# Reshaping a Helical Minibinder for a Methyltransferase N-Terminal Domain, Mutation by Mutation

The surface that this binder covers is built mostly from helices. Its middle is greasy, with leucine, isoleucine, valine, phenylalanine and tryptophan side chains exposed, and charged residues surround that center: several arginines, a lysine and a few aspartates. A good partner therefore has to do two jobs at once, filling the nonpolar ground and answering the charges around it.

The target is the N6 adenine-specific DNA methyltransferase N-terminal domain-containing protein, and the chain used here may be only one domain of it. Enzymes of this family add methyl groups to adenines in DNA.

Target sequence: MNHQALSSFIWSVADLLRGDYKQSEYGRVILPFTVLRRLDCVLESTKPAVLAEFEAKSRMGLNPEPFLLRVVGDTKFYNTSPLDLVKLLGDQDHIRQNLYAYIQAFSPAARDIFERFDFYTQVERLAKANLLYLWTTPRWGSSSRN

The binder is a minibinder of 85 residues. Two of its helices, helix 1 and helix 3, carry most of the interface.

Starting binder sequence: MFSRSQFDILKFILIVFREDASDDSGPDDENFRRRFDAAIDALDEADEGDEDDFDFLFEFAKGILKDFVGYKIFRRRRRRRRRRR

A model of the two together, with the target as the first chain:
């Protein structure tokens, strides 16, 4: 419901990118992370059930994927990482590797979407510019967590 | 080959951003809402498993999403400039 938080985030990141990126590049850089944040917010309500089911079925030696898709129902995708996006970005020394691992923890169809957005390319570019910290700012916070 | 799950996820992304376009009532915002709705409808009608359909619809959706992000940036900058006057 708090769509104003998304617009404020987009504007704040655009201001910070102004010195390092062309205006025509903002959509390419900002969009994959905005999508990632929105999907992470959506997953919040199903994550505990997903983690429990993933652990239970893996312990039994079963392929957990069909069971996880049933657990999430109408959401149609899941993430098996024990971290949410806020927690993984708070570990600033390992942001790059934690983001890669987080993407790999998505259900396969969702993971493919992020590959199609060139997510890894944008992570590397932001890392080289020392801008990955932007995703750890308080303005990134989602209203859905409240 | 693509599964319906990939179409569903792309559709979900479009729906989320379509709701962001509902925050304002200007003619540009209405135009973005119509563009999102057209892409969502096209995803609903697409043949499951047709790689060319998904590739086309993904690029179509990505274009709308990029334009919308740019619009939000430029619109906010215009509002700030006018306030300073």
């Amino acid at each position: 419901m708090n769509h104003q938080a998304l617009s404020s985030f987009i504007w704040s990141v655009a201001d910070l990118l102004r010195g390092d990126y062309k205006q025509s590049e903002y959509g390419r850089v900002i969009l994959p992370f905005t999508v990632l944040r929105r999907l992470d917010c959506v997953l919040e309500s199903t994550k505990p059930a997903v983690l429990a089911e993933f652990e239970a079925k893996s312990r039994m030696g079963l392929n957990p994927e069909p069971f996880l898709l049933r657990v999430v129902g109408d959401t149609k995708f899941y993430n098996t990482s024990p971290l949410d996006l806020v927690k993984l970005l708070g570990d600033q020394d390992h942001i790059r590797q934690n983001l890669y691992a987080y993407i790999q923890a998505f259900s396969p169809a969702a993971r493919d979407i992020f590959e199609r957005f060139d997510f890894y390319t944008q992570v590397e570019r932001l890392a080289k510019a020392n801008l990955l910290y932007l995703w750890t700012t308080p303005r990134w916070g989602s209203s859905s967590r409240n | 080959m693509f599964s319906r799950s990939q179409f569903d996820i792309l559709k979900f992304i479009l729906i989320v951003f379509r709701e962001d376009a509902s925050d304002d009532s200007g003619p540009d915002d209405e135009n973005f809402r119509r563009r999102f709705d057209a892409a969502i409808d096209a995803l609903d009608e697409a043949d499951e498993g047709d790689e060319d359909d998904f590739d086309f619809l993904f690029e179509f959706a990505k274009g709308i999403l990029k334009d919308f992000v740019g619009y939000k940036i430029f619109r906010r900058r215009r509002r700030r400039r006018r306030r300073r006057r």

Every structure and every outcome below comes from a prediction model; nothing here has been measured in an assay.

In the starting model, binder residues I9, F12, I13 and F17 of helix 1 lie over target residues such as F77, L39, V35 and T34. From helix 3, F54, F58, L65, V69 and I73 cover target I113, F117, L31 and I10. Binder D55 forms a salt bridge with target R116, and binder R80 forms one with target D15. Each round compares a mutated binder with the parent sequence, meaning the best design so far.

## Round 1: F2H

Binder F2 sits in the loop before helix 1 and only grazes target R116. The mutation replaces its large nonpolar ring with a smaller, more polar one.

It is F2H that is being evaluated, and the resulting binder is predicted to be about as tight a binder of the target as the parent sequence, which stays in place. H2 has no steady contact with the target. Since F2 has so little contact to lose, a small effect is plausible.

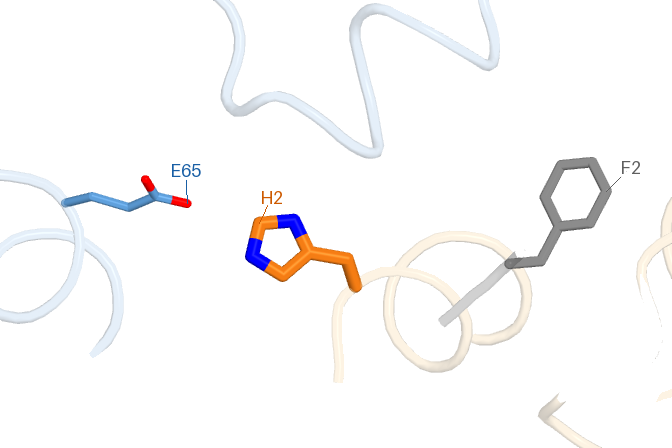
F2H on the binder, with the old side chain in gray, the new one in orange and target residue E65 in blue. Here and below, any dashes link polar atoms that lie close in one sampled model; the text counts only contacts that most of the models share.

## Round 2: D23Y + R76K

Binder D23, in the loop after helix 1, hydrogen-bonds to target H3 and rests against it. Binder R76, on helix 3, covers target W11. One mutation swaps a negative charge for an aromatic ring; the other keeps a positive charge.

What D23Y + R76K does, basically, is leave predicted binding about as it was, so the parent sequence is kept. Y23 still leans on H3 but without the hydrogen bond, and K76 still covers W11. The likely reason is that both positions keep their main neighbor.

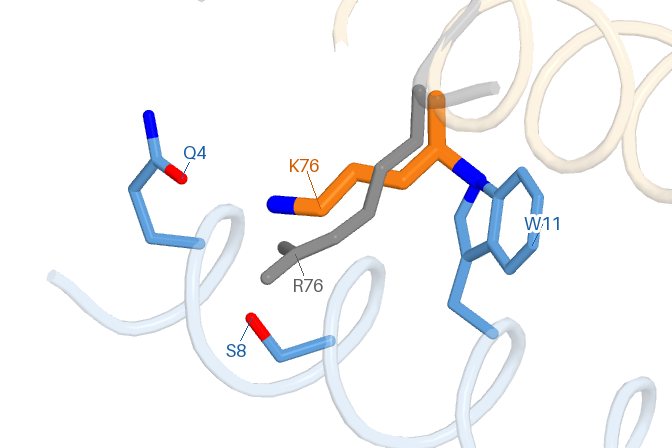
R76K on the binder, beside target residues Q4, S8 and W11.

## Round 3: F54L + L65M

Both residues are on helix 3. Binder F54 lies against target I113 and R116, while binder L65 lies against target L31. Both mutations exchange one nonpolar side chain for another.

Predicted binding to the target, given F54L + L65M, stays about level, and the parent sequence is unchanged. L54 keeps R116 but loses I113; M65 keeps L31 and adds F117. Nonpolar character survives at both positions, which may be why little changes.

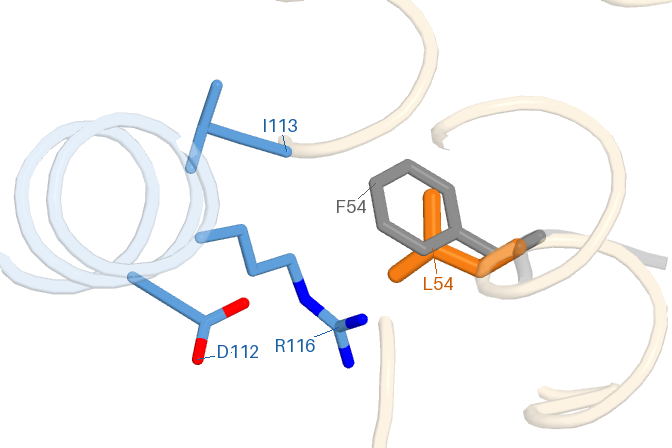
F54L on the binder, beside target residues D112, I113 and R116.

## Round 4: I9A + D20N

Binder I9, on helix 1, fills a nonpolar patch made by target F77, A109, A110 and I113. Binder D20, near the end of the same helix, touches target L6. The mutations shorten the first side chain and remove the charge of the second.

Annotation for the binder: I9A + D20N is predicted to make it bind the target about the same as before. The parent sequence stands. A9 reaches only F77 and A109, N20 still touches L6, and binder F12 now meets F77 too. That extra contact may partly make up for the smaller alanine.

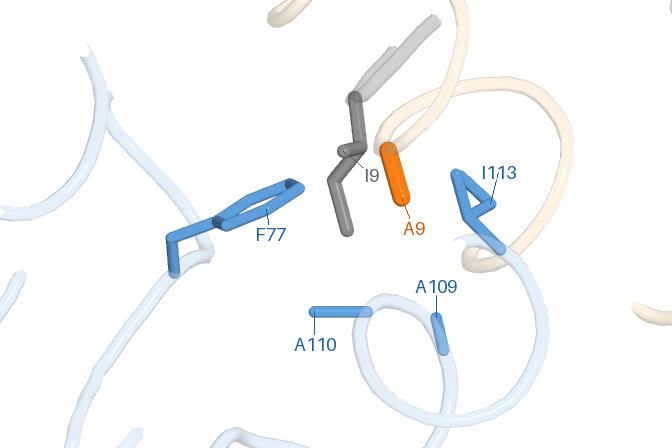
I9A on the binder, beside target residues F77, A109, A110 and I113.

## Round 5: D23E + K72R

Binder D23 again starts with its hydrogen bond to target H3. Binder K72, on helix 3, has only a light contact with target S7. Each mutation preserves the charge and changes the side chain's size.

With D23E + K72R under evaluation, the resulting binder is predicted to be about as tight as the parent sequence, which is not replaced. E23 hydrogen-bonds to S7 instead of H3, and R72 lies against W11. Keeping the charge at both positions is consistent with so small a change.

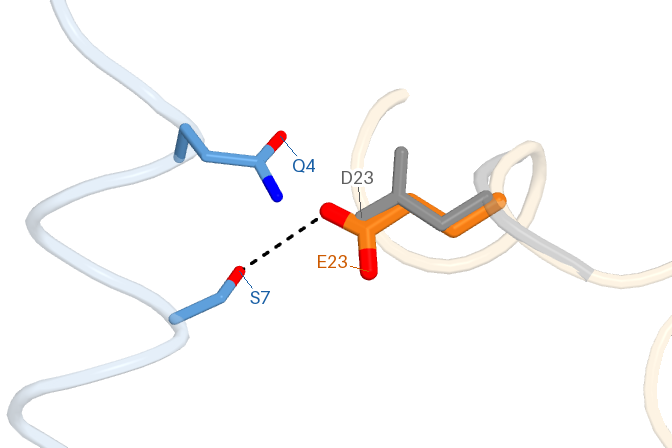
D23E on the binder, beside target residues Q4 and S7.

## Round 6: Q6R

Binder Q6, on helix 1, rests on target A109 and hydrogen-bonds to target D112. The mutation puts a positive charge where a neutral side chain was.

What Q6R does, basically, is boost predicted binding, and it becomes part of the parent sequence. R6 stays on A109 and forms a salt bridge with D112, although it also comes near the like-charged R116. Binder F58 gains contact with I113. The likely benefit is the pairing of opposite charges at D112, which seems to outweigh the nearby repulsion.

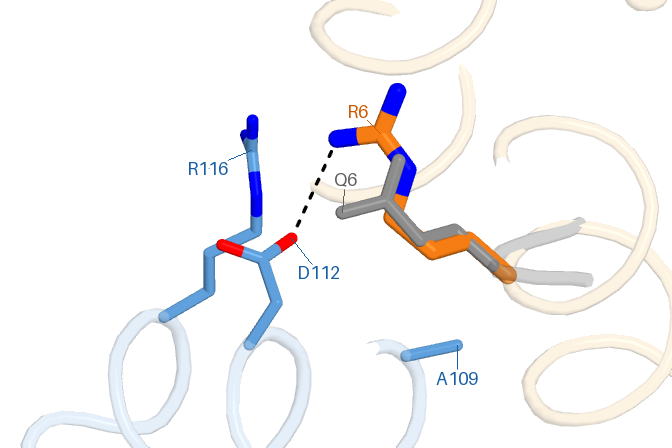
Q6R on the binder, beside target residues A109, D112 and R116.

## Round 7: D20E + K62A

In the new parent sequence, binder D20 forms a salt bridge with target R38. Binder K62, on helix 3, lies against target F117 and pairs with target D118. The mutations lengthen one acidic side chain and cut the other residue back to a small nonpolar one.

Predicted binding to the target, given D20E + K62A, rises, and both mutations are carried forward. E20 now touches L6 and hydrogen-bonds to S7, while A62 has only slight contact with L31 and F117. Elsewhere, binder K66 meets L31, and the backbone of binder K72 hydrogen-bonds to W11. Two salt bridges disappear, so the contacts do not fully explain the gain, nor do they show which mutation matters more.

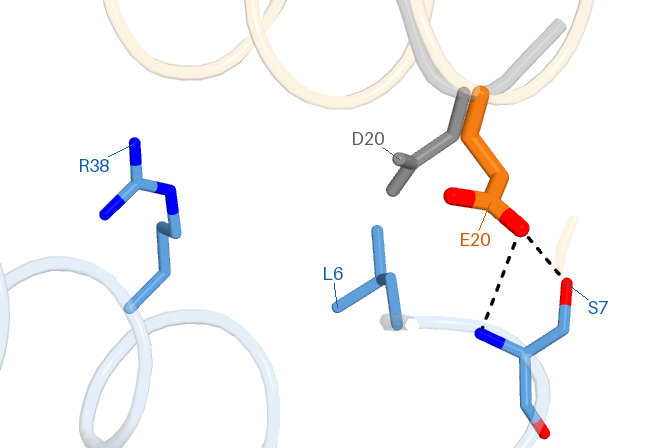
D20E on the binder, beside target residues L6, S7 and R38.

## Round 8: I9L + S22L + G70H

Binder I9 still covers target F77, A109, A110 and I113. Binder S22, in the loop, and binder G70, on helix 3, have no steady contact with the target. The mutations reshape one nonpolar side chain and add two larger ones.

Annotation for the binder: I9L + S22L + G70H is predicted to make it bind the target better, and all three enter the parent sequence. L9 gives up A109 but reaches L39. The backbone of L22 hydrogen-bonds to H3, and the H70 side chain hydrogen-bonds to the backbone of Q23 and G27. E20 regains its salt bridge with R38 but loses S7, and F2 leaves A109. New contacts at all three positions may contribute; their shares cannot be separated.

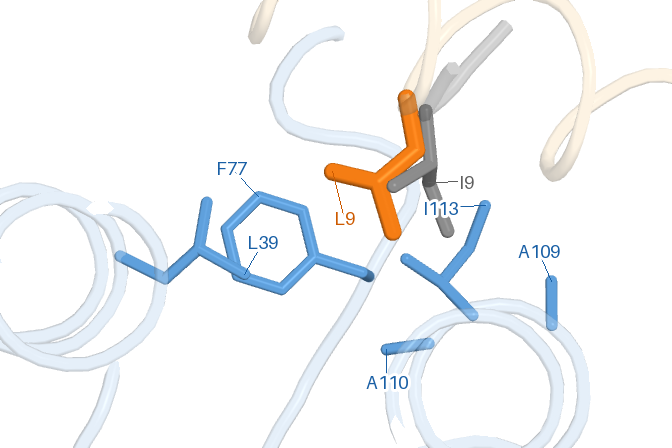
I9L on the binder, beside target residues L39, F77, A109, A110 and I113.

## Round 9: D55S + K72H

Binder D55, on helix 3, holds target R116 through a salt bridge. Binder K72 hydrogen-bonds to target S7, and its backbone does the same with W11. The mutations replace an acid with a small neutral side chain and a lysine with an aromatic ring.

It is D55S + K72H that is being evaluated, and the resulting binder is predicted to be a looser binder of the target than the parent sequence, which is retained. S55 keeps only a hydrogen bond to R116. H72 preserves both of K72's bonds and adds contact with S7 and I10. Losing the negative charge opposite R116 is a plausible cause, but the pair is not tested apart.

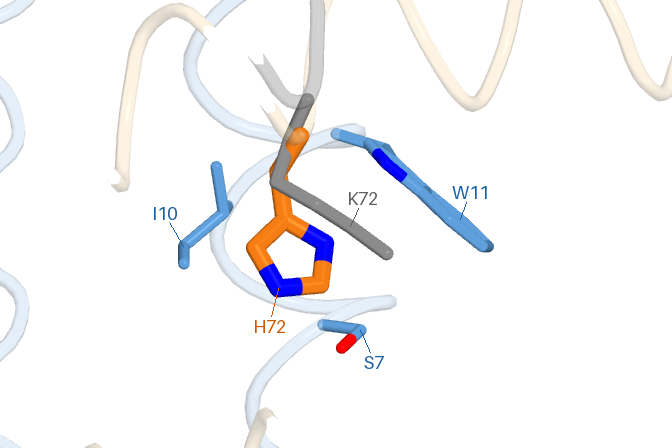
K72H on the binder, beside target residues S7, I10 and W11.

## Round 10: R6M + V16D

In the current parent model, binder R6 rests on target A109 with the like-charged R116 close by. Binder V16, also on helix 1, lies against target R38. One mutation removes a positive charge, and the other introduces a negative one.

What R6M + V16D does, basically, is reduce predicted binding by a wide margin; the parent sequence remains. M6 touches A109 and D112, and D16 forms a salt bridge with R38. Binder A21 loses L6, while K72 trades its bond to S7 for contact with I10. Methionine cannot pair its charge with D112 as arginine can, which may matter, but this round alone cannot assign the loss.

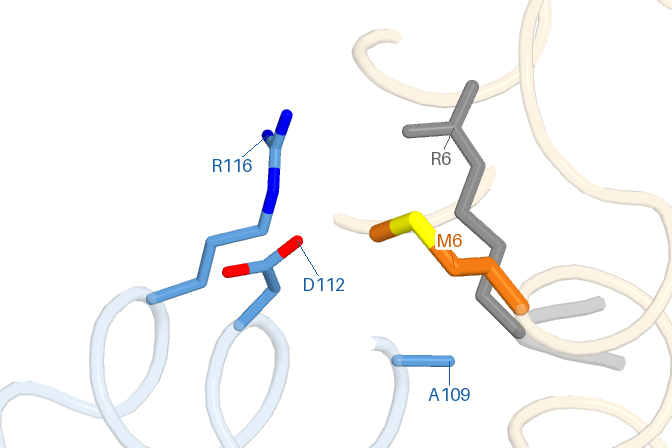
R6M on the binder, beside target residues A109, D112 and R116.

## Round 11: V16D

Here the mutation at binder V16 stands alone, with R6 intact. The valine again starts against target R38.

Predicted binding to the target, given V16D, stays about level, and the parent sequence is not changed. D16 pairs with R38, but E20 loses its own salt bridge with that arginine; A21 also leaves L6, and K72 loses S7. One acid probably just takes over from another. V16D alone therefore does not account for the previous round's drop, which points to R6M, by itself or in combination.

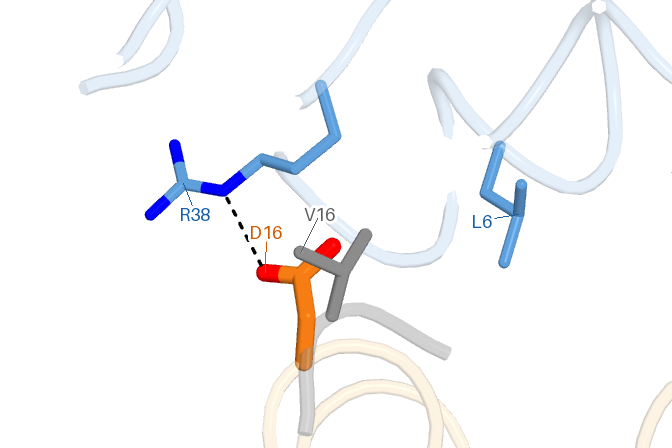
V16D on the binder, beside target residues L6 and R38.

## Round 12: F2N + L22Q + L65F

Binder F2 now lies against target P108 and D112, more engaged than at the start. The backbone of binder L22 hydrogen-bonds to target H3, and binder L65 covers target L31. The mutations make both loop positions polar and enlarge the helix 3 residue.

Annotation for the binder: F2N + L22Q + L65F is predicted to make it bind the target much worse, so the parent sequence holds. N2 and Q22 have no steady contact, while F65 keeps L31 and adds F117. A21 loses L6, H70 loses G27's backbone and K72 loses S7. The vanished loop contacts are a likely part of the cause, though the three mutations are not separated.

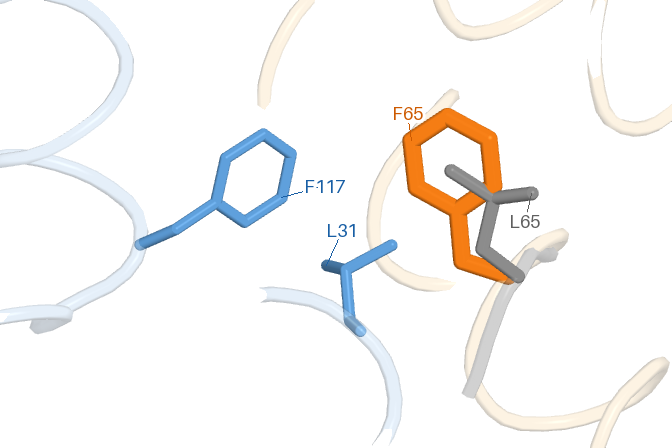
L65F on the binder, beside target residues L31 and F117.

## Round 13: E20L

Binder E20 lies against target L6 and forms a salt bridge with target R38. The mutation swaps this acid for a nonpolar side chain.

With E20L under evaluation, the resulting binder is predicted to be looser than the parent sequence, which is kept. L20 turns to S7 and W11. Binder D8 gains F77, L10 gains F117 and D23 hydrogen-bonds to S7, but F17 and A21 both lose L6, and H70 loses G27's backbone. Leucine has no charge to offer R38, and that probably costs more than its new contacts return.

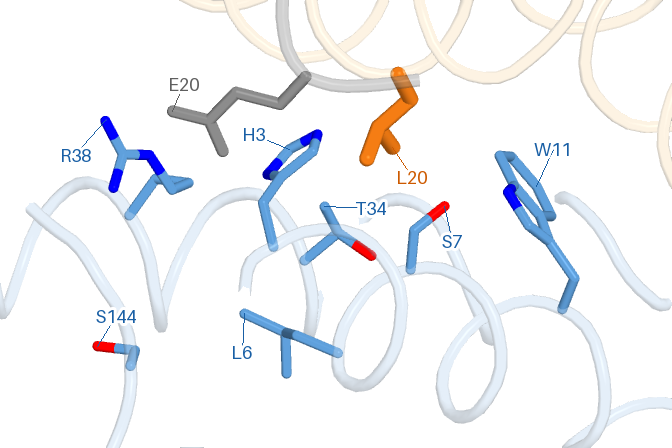
E20L on the binder, beside target residues including L6, S7, W11 and R38.

## Round 14: F54M + D55L

These neighbors on helix 3 work on the same part of the target: binder F54 covers I113 and R116, and binder D55 forms a salt bridge with R116. The mutations replace an aromatic ring with a flexible chain and an acid with a nonpolar residue.

What F54M + D55L does, basically, is sharply reduce predicted binding, leaving the parent sequence in place. The model does not settle on a reliable position for either new side chain, so their contacts cannot be read. Loss of the negative charge facing R116 is a reasonable suspect, with the share of F54M unknown.

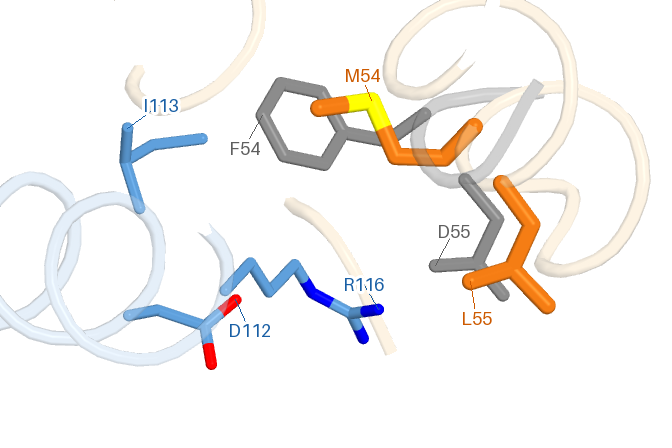
F54M and D55L on the binder, beside target residues D112, I113 and R116.

## Round 15: F2Y + S5E

Binder F2 rests on target P108 and D112, and binder S5, at the start of helix 1, lightly meets target K76 and A109. The mutations add a hydroxyl to the ring and a negative charge to the helix.

Predicted binding to the target, given F2Y + S5E, stays about level, and the parent sequence continues. Y2 keeps P108 and hydrogen-bonds to E65, E5 lies against L69, and F17 gains V35. Meanwhile K72 loses S7 and R77 loses Q23. Gains and losses may roughly cancel.

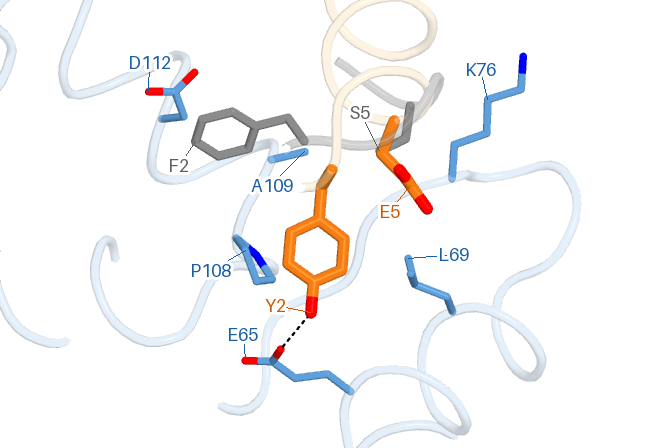
F2Y and S5E on the binder, beside target residues E65, L69, K76, P108, A109 and D112.

## Round 16: V69I + R77D

Binder V69, on helix 3, covers target I10, G27 and I30. Binder R77, further along, hydrogen-bonds to target Q23. The mutations enlarge a nonpolar side chain and reverse a charge.

Annotation for the binder: V69I + R77D is predicted to make it bind the target better, and both mutations join the parent sequence. I69 keeps I10 and I30 and exchanges G27 for L31, while D77 forms a salt bridge with R18. Binder D8 also pairs with K76, and F58 regains I113, though R76 comes near the like-charged R18. A larger nonpolar side chain and an acid facing an arginine both suit their surroundings, but their effects are not isolated.

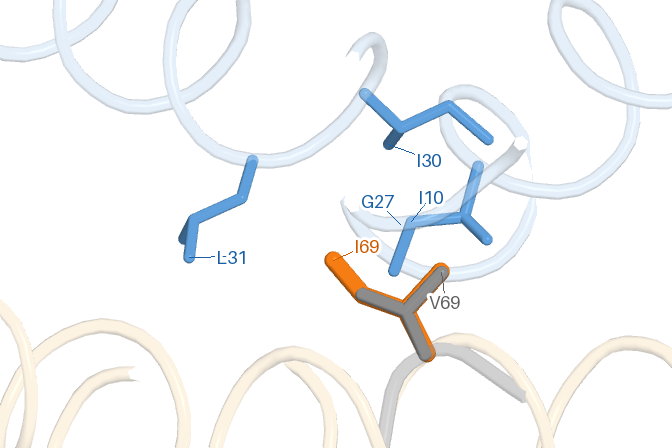
V69I on the binder, beside target residues I10, G27, I30 and L31.

## The final binder

The last parent sequence is the best overall, and its predicted binding is far better than that of the start. It carries Q6R, I9L, D20E, S22L, K62A, V69I, G70H and R77D.

Final binder sequence: MFSRSRFDLLKFILIVFREEALDDSGPDDENFRRRFDAAIDALDEADEGDEDDFDFLFEFAAGILKDFIHYKIFRRDRRRRRRRR

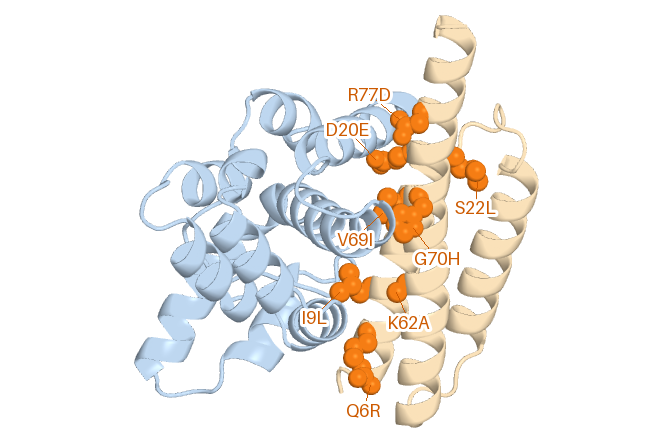
The whole final complex, with the target in pale blue, the binder in pale orange and the side chains that differ from the start as orange spheres.

## What this target wants from a binder

The predictions favor a nonpolar core flanked by well-placed charges. On helix 1, binder positions 9, 12, 13 and 17 supply nonpolar side chains to the target's greasy ground; on helix 3, positions 54, 58, 65, 69 and 73 do the same. Leucine at 9 and isoleucine at 69 belong to improved combinations, but neither is tested alone.

The clearest charge lesson is at position 6, where arginine facing target D112 improves predicted binding by itself. Position 20 favors an acid near R38: leucine alone is predicted to be worse, although asparagine, tried with I9A in the starting design, makes little difference. Position 55 also appears to need its acid opposite R116, since both replacements accompany losses, each alongside another mutation. An acid at 77, facing R18, is promising with the same caution.

Some positions look forgiving. Position 23 accepts tyrosine or glutamate in level combinations, and position 16 accepts aspartate alone. Position 2 tolerates histidine in the starting design and tyrosine later, but asparagine appears in a much weaker combination.

The predictions therefore favor keeping the nonpolar core filled, matching acids to the target's arginines and a base to D112, and avoiding neutral replacements where those charge pairs form.